Improving a minibinder against a Flavobacteriaceae dioxygenase-domain protein

The target was an intradiol ring-cleavage dioxygenase domain-containing protein from Flavobacteriaceae. The site combined a helical stretch near its N-terminus with a region of loop, helix and strand toward its C-terminus. All structures and outcomes described here were computed, and none was checked by experiment.

Target sequence: MHKNTPRRAFLQKTLLATGGLSLLSTQSVSALTKSSPIEGYNPFTEEKTDLRTNVFGKHLVVTGKVYDSSGKLPLKNTLVEVWHLTPGSKKYRHRGKMYTDAQGRYRFVTDLPEKDASLTAKVNFKVSHGDSEQFTSLLLGQKDAYIRCDHWEKNNRLGDKLFPSSSSFLNTRTIQFNISI

Starting binder, 64 residues in four helices: LPVYPLAEGQAERIADVLRILDRYPDIENLPASERYVDALREQEWGEAQRQYYAIKQIARRRDQ

This is the structural model for those sequences.
Amino acid sequence: MHKNTPRRAFLQKTLLATGGLSLLSTQSVSALTKSSPIEGYNPFTEEKTDLRTNVFGKHLVVTGKVYDSSGKLPLKNTLVEVWHLTPGSKKYRHRGKMYTDAQGRYRFVTDLPEKDASLTAKVNFKVSHGDSEQFTSLLLGQKDAYIRCDHWEKNNRLGDKLFPSSSSFLNTRTIQFNISI
Amino acid sequence: LPVYPLAEGQAERIADVLRILDRYPDIENLPASERYVDALREQEWGEAQRQYYAIKQIARRRDQ
């Protein structure tokens, strides 16, 4: 059938092409079926901010701030733990932890993650300050970055600081990713 | 329409938008819906996510 593709028809066709049409008949499928950012967590992770094992490969730099629950006050001395699949592997050997600075900033560099079984490349986070903690993930698209649905629900007070930004220069992709706990 | 892998959670968000459009068909014609579809076509997952939440907020206001 030839005609201008209405936006609804595009969405239906896209959903069908992924085998997801059954999602229309359920109202509770959303966040409960998503992969958990807890997978691969190791509490004995070494303190380090350079996770690279291939100095000449494609790299990822992640920077950002951790804010309090209001989304406005940067939190210093906040523990940030990160881990992801080693490129070309099903093992979570790329991991590190660090503390935010006086301005609530964290930064690390790693080898650019590859897709896992969910077909999404990601970096998992655990952020801890006082009695508060949050597990979340930074999700990687081809040229951009995005967030989990539950990250949006927990962090939307960040306002314009919520959504990650992504840029590339040479073999390095740089992403800003903020968290409100 | 070519078959391609969707970002994590994107299929669920597409289904949610379709349910919203069933309740409020005029939302299909809003700029947020245009930007959402364009972002999906270009696999701009961050932009798609921004527009999804814009659509969702519009629907939430109408549900009240």

Each step was made from, and compared with, the best design so far. Mutations always refer to the binder.

The first step, L1M with E44N, was predicted to be tolerated. Binder L1 had rested on target F10, whereas methionine found no steady partner. In the loop before helix 4, asparagine removed a negative charge near target D144 but made little contact itself. Relieving that repulsion brought no evident net gain, and the starting design was kept.

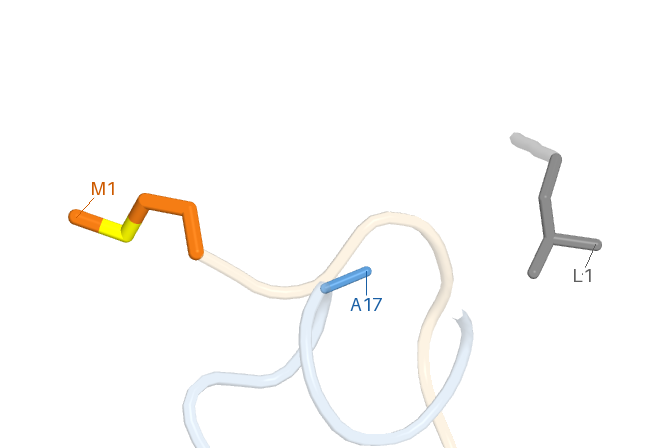
L1M near target A17, with the old binder laid onto the new pose, the old side chain gray, the new one orange and target residues blue. Throughout, dashed lines are the polar contacts of just the one model drawn; the description keeps to bonds found in a majority of the models.

G46F with Q49W was predicted to be highly damaging. Both lay in helix 4, where the backbone of G46 had hydrogen-bonded to target D144, and Q49 had packed against target Y146, I147 and F163 while bonding to the I147 backbone. The variant could not be placed reliably. Two large rings may have crowded this patch, though their effects could not be separated.

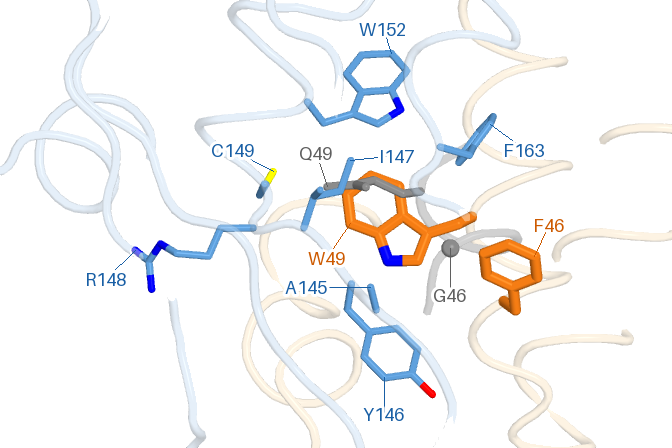
Q49W and G46F beside target residues A145 to C149, W152 and F163.

The combination E34D, R41L and Y53L was predicted to diminish binding. In helix 3, E34 had lain against target R7 and R41 against target F10, while Y53 in helix 4 had met target W152 and F163. Each replacement was shorter and might have lost reach, but the binding mode became too uncertain to tell.

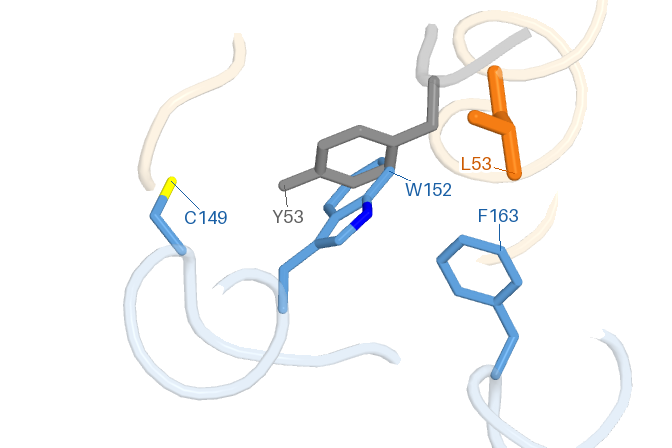
Y53L with target C149, W152 and F163.

L18I with E44Q left predicted binding about the same. In helix 1, isoleucine preserved the leucine's contacts with target L11, Q12 and L24 but lost R8, and binder L6 came away from target T14. Glutamine only grazed target D144, so a second neutral residue at position 44 had brought no evident benefit. Neither mutation was kept.

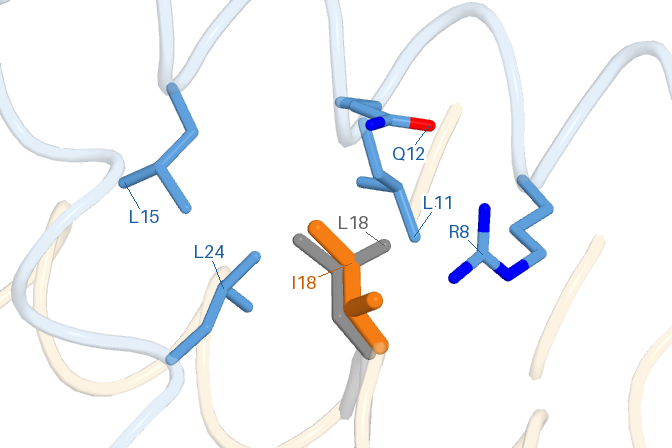
L18I among target R8, L11, Q12, L15 and L24.

L1I alone was predicted to be tolerated. The terminal residue gave up its packing on target F10 and merely brushed target A17, which suggested that the original contact contributed little. The starting design remained the best design so far.

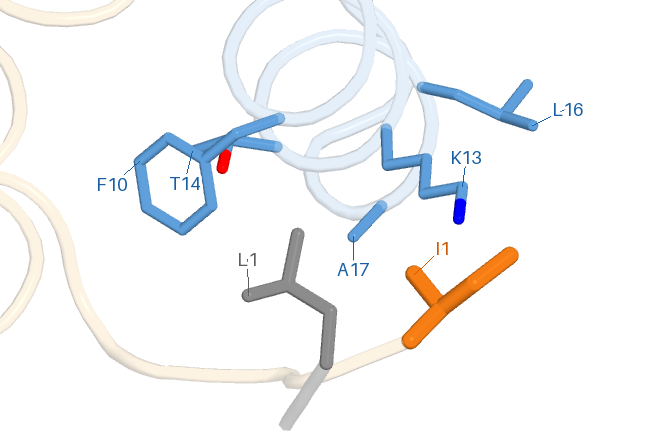
L1I near target F10, K13, T14, L16 and A17.

For Q49I, the prediction was a large loss of binding, with no dependable placement on the target. Isoleucine offered a hydrophobic surface for target Y146 and F163, but its side chain could not hydrogen-bond to the target I147 backbone. This single mutation suggested that the glutamine's amide, its slender shape, or both were needed.

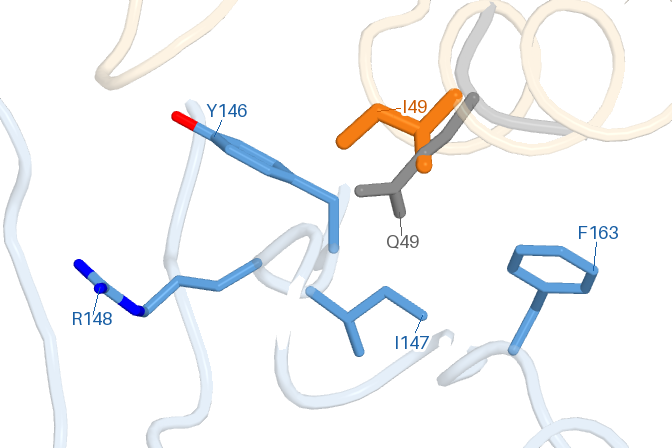
Q49I beside target Y146, I147, R148 and F163.

A15E with L21I, both in helix 1, was predicted to be damaging. A15 had packed against target L23 and L21 against target R8. The glutamate now only skimmed target L15 and T26, and the isoleucine only skimmed target L11. Binder L6, E12 and L18 also lost contacts with target T14, L23 and L24, respectively. A charge facing leucines or a branched residue in the helix could have loosened this face.

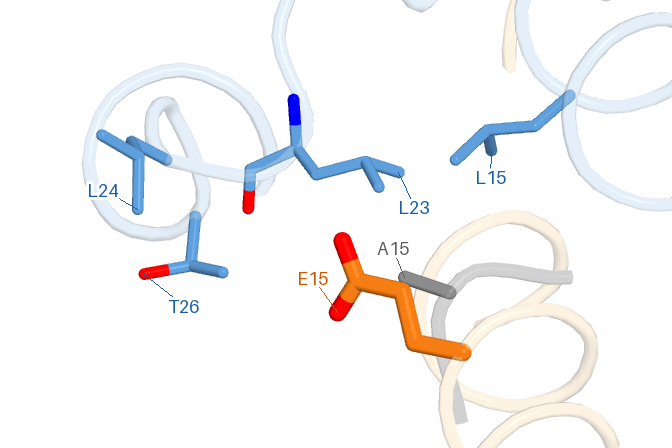
A15E with target L15, L23, L24 and T26.

Together, R19K, E28Q and E44I were predicted to diminish binding sharply, and no trustworthy complex emerged. R19 had hydrogen-bonded to the backbone of target L23 and T26, and E44 had sat near target D144. E28, in helix 2, had packed against target R7 and R8 and bonded to their backbone. A carboxylate suits exposed backbone NH groups near the start of a helix, so E28Q was a plausible cause, but it was not tested alone.

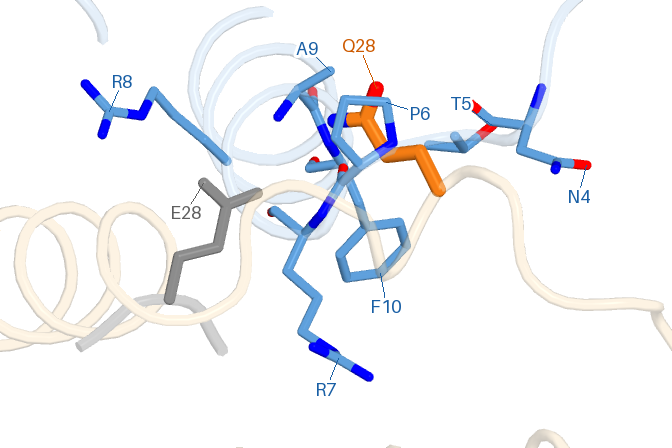
E28Q beside target residues N4 to F10, with the variant laid onto the earlier design's pose.

Q10F was predicted to boost binding. The glutamine in helix 1 had no lasting target contact, whereas phenylalanine packed against target Y146, adding a ring to a residue already met by binder W45 and Q49. The binder's N-terminal loop also gained contacts: P2 packed on target T14, and V3 met target F10 and made a backbone hydrogen bond to T14. This became the best design so far.

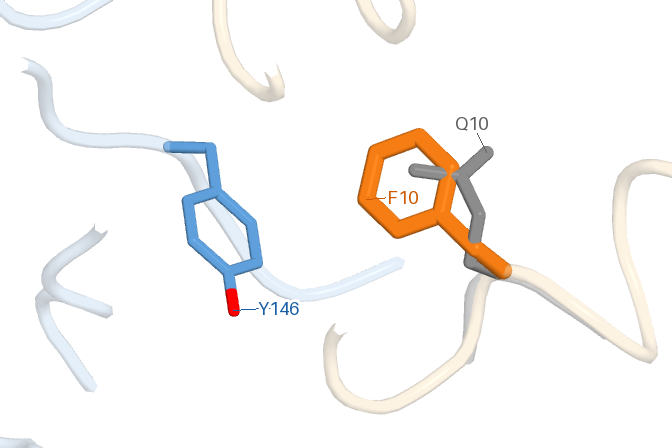
Q10F next to target Y146.

L1Y, A7D and Y53W were jointly predicted to be advantageous. Position 1 went from grazing target F10 to packing on target K13 and A17. Position 7, in the same loop, exchanged packing on target Y146 for a salt bridge with target K34, and W53 retained the tyrosine's partners, target W152 and F163. The binder shifted, losing the new P2 and V3 contacts while its Y4, P5 and E8 gained target T14, Y146 and L139, respectively. No single mutation could be credited, and all three were carried forward.

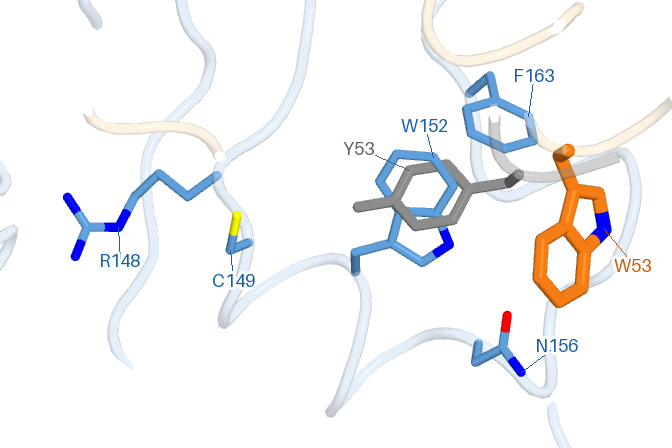
Y53W with target R148, C149, W152, N156 and F163.

G46S with Q49F was predicted to be severely damaging, leaving the binder's position unresolved. Q49 had by then been packing among target Y146, W152 and F163. Phenylalanine might seem suited to those rings, but it could not replace the hydrogen bond to the target I147 backbone. Serine may also have disturbed the close approach of position 46 to target D144.

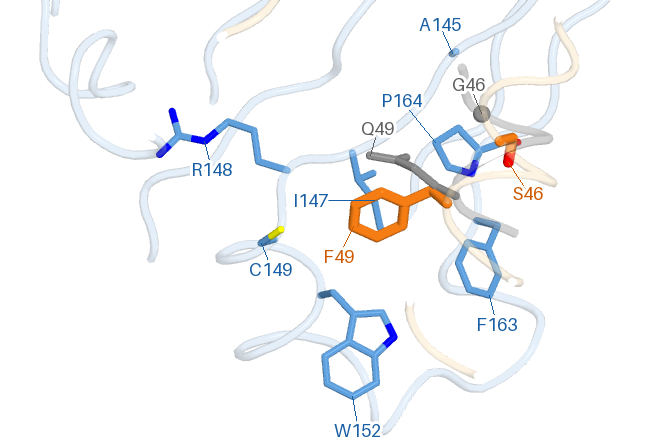
Q49F and G46S near target A145, I147, R148, W152, F163 and P164.

Predicted binding fell steeply with E44D and Q49H, which gave no reliable complex. E44 had hardly touched target D144, and aspartate preserved its charge. Suspicion therefore fell on the histidine, which had replaced a side chain bonded to target I147, although the pair could not settle the matter.

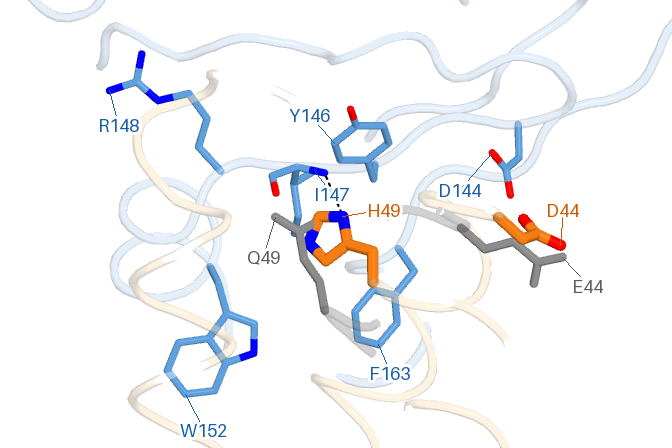
Q49H and E44D with target D144, Y146, I147, R148, W152 and F163.

The single mutation L40Q was predicted to be strongly damaging. The leucine in helix 3 had packed against target F10, and without it the binder had no well-defined placement. A polar amide was probably a poor cover for that ring, and it may also have weakened the binder's own helical packing.

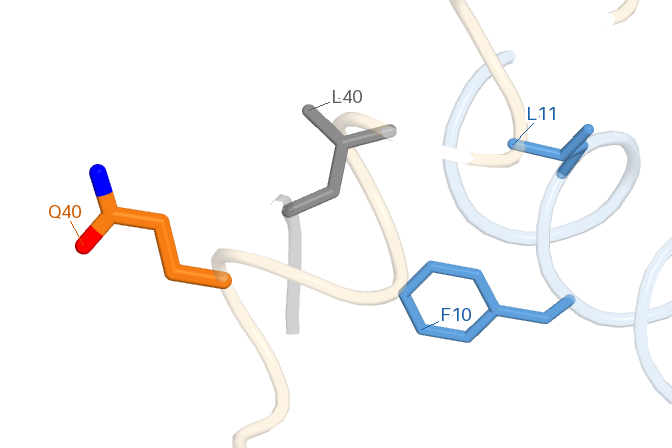
L40Q near target F10 and L11, with the variant laid onto the earlier design's pose.

E12Y with W53Y was predicted to be tolerated. Neither residue at position 12 in helix 1 held a steady target contact. The restored Y53 packed on target W152, G159 and F163, suggesting that either ring served there. Binder Y1 lost target A17 and binder D7 lost its salt bridge to target K34, at little apparent cost. The best design so far was unchanged.

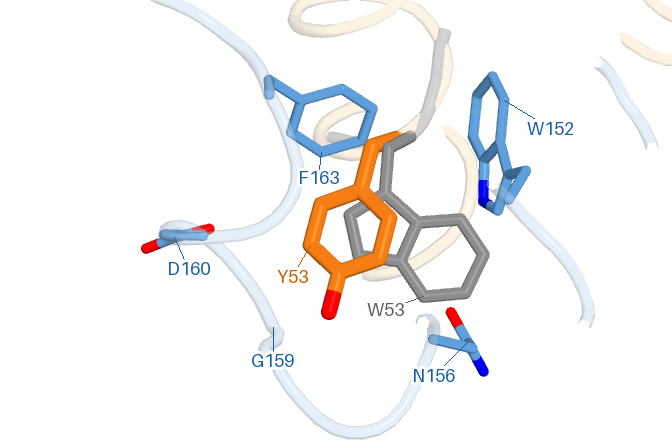
W53Y among target W152, N156, G159, D160 and F163.

F10T with E34Q was predicted to diminish binding greatly. Threonine lost the phenylalanine's packing on target Y146, and glutamine reduced a salt bridge with target R7 to a hydrogen bond. Helix 1 regained contacts with target L23 and L24, but binder P5 left target Y146, D7 lost its salt bridge and E8 left target L139. The result fitted the earlier gain from Q10F, though the lost charge could also have contributed.

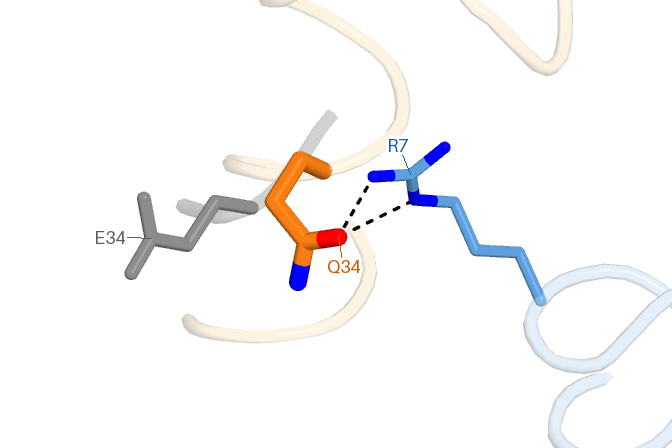
E34Q beside target R7.

The set D7T, A11S and G46E was predicted to be very damaging, with no credible arrangement on the target. Threonine removed the charge paired with target K34, and serine replaced a helix 1 alanine that lightly touched target L15 and T18. Glutamate put bulk and negative charge where glycine had bonded to target D144. That seemed the likeliest cause, since the K34 bridge had been lost before with little effect.

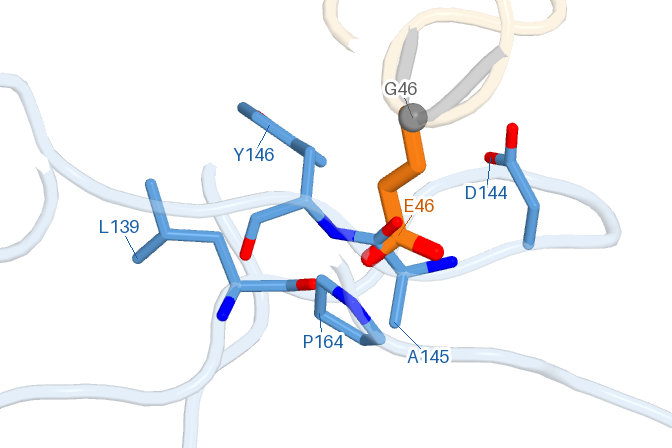
G46E near target L139, D144, A145, Y146 and P164, with the variant laid onto the earlier design's pose.

I14M with L18R, in helix 1, was predicted to boost binding. Methionine kept the isoleucine's contacts with target L11, T14 and L15, while arginine retained target L11 and Q12 and added L15. Long, flexible side chains may have fitted this helical surface better. Binder V17 gained target L11 and binder E42 formed a salt bridge with target K143. The contacts of Y1 with target A17 and A15 with target L15 were lost, as was the D7 bridge. Both mutations were carried forward.

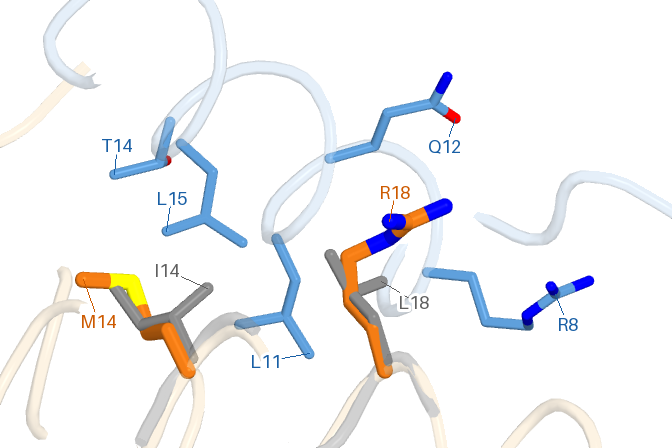
L18R and I14M against target R8, L11, Q12, T14 and L15.

Q49H on its own was predicted to be highly damaging, and the binder again could not be located with confidence. Histidine can donate a hydrogen bond, but its rigid ring presumably could not reach the target I147 backbone as glutamine had from between target Y146, W152 and F163.

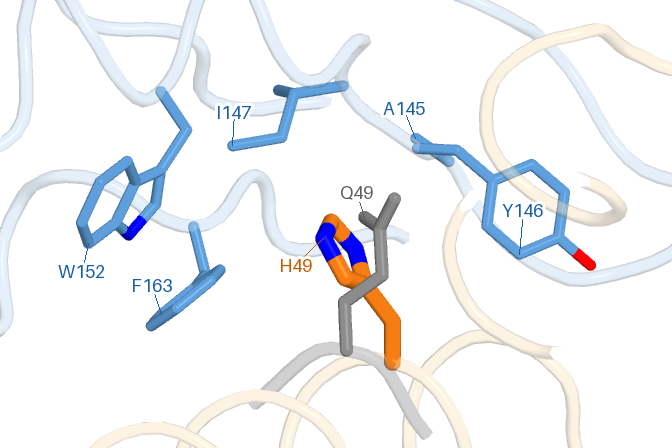
Q49H with target A145, Y146, I147, W152 and F163.

The best design overall carried L1Y, A7D, Q10F, I14M, L18R and Y53W. It was predicted to bind far better than the starting design, with a confidently modelled interface.

Final sequence: YPVYPLDEGFAERMADVRRILDRYPDIENLPASERYVDALREQEWGEAQRQYWAIKQIARRRDQ

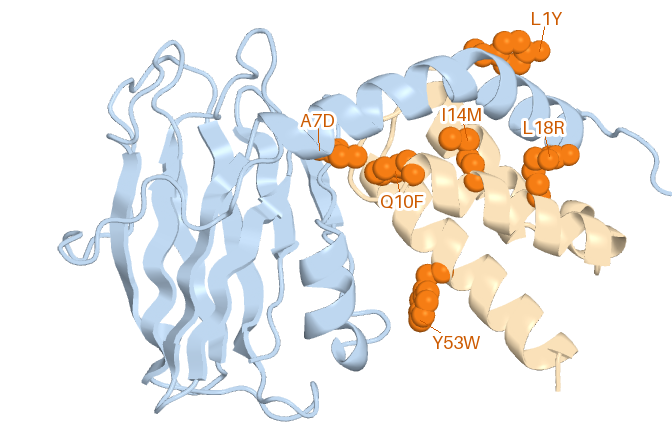
The whole final complex, with the target pale blue, the binder pale orange and side chains that differ from the start as orange spheres.

The predictions favored a binder that held both regions of the site. In the target's C-terminal region, they favored glutamine at binder position 49, bonded to the target I147 backbone, phenylalanine at 10 against target Y146, and tyrosine or tryptophan at 53 against target W152 and F163. Along the target's N-terminal helix, they favored leucine at binder position 40 on target F10, and the pairing of methionine at 14 with arginine at 18 over target L11 and L15. Binder G46 beside target D144, and acidic D22, E28 and E34 around target R7 and R8, also looked worth keeping, though none was changed alone. Binder positions 1, 12 and 44 appeared more forgiving. The clearest things to avoid were replacing Q49 and putting a polar residue at 40, followed, less certainly, by adding a side chain at 46 or losing the ring at 10.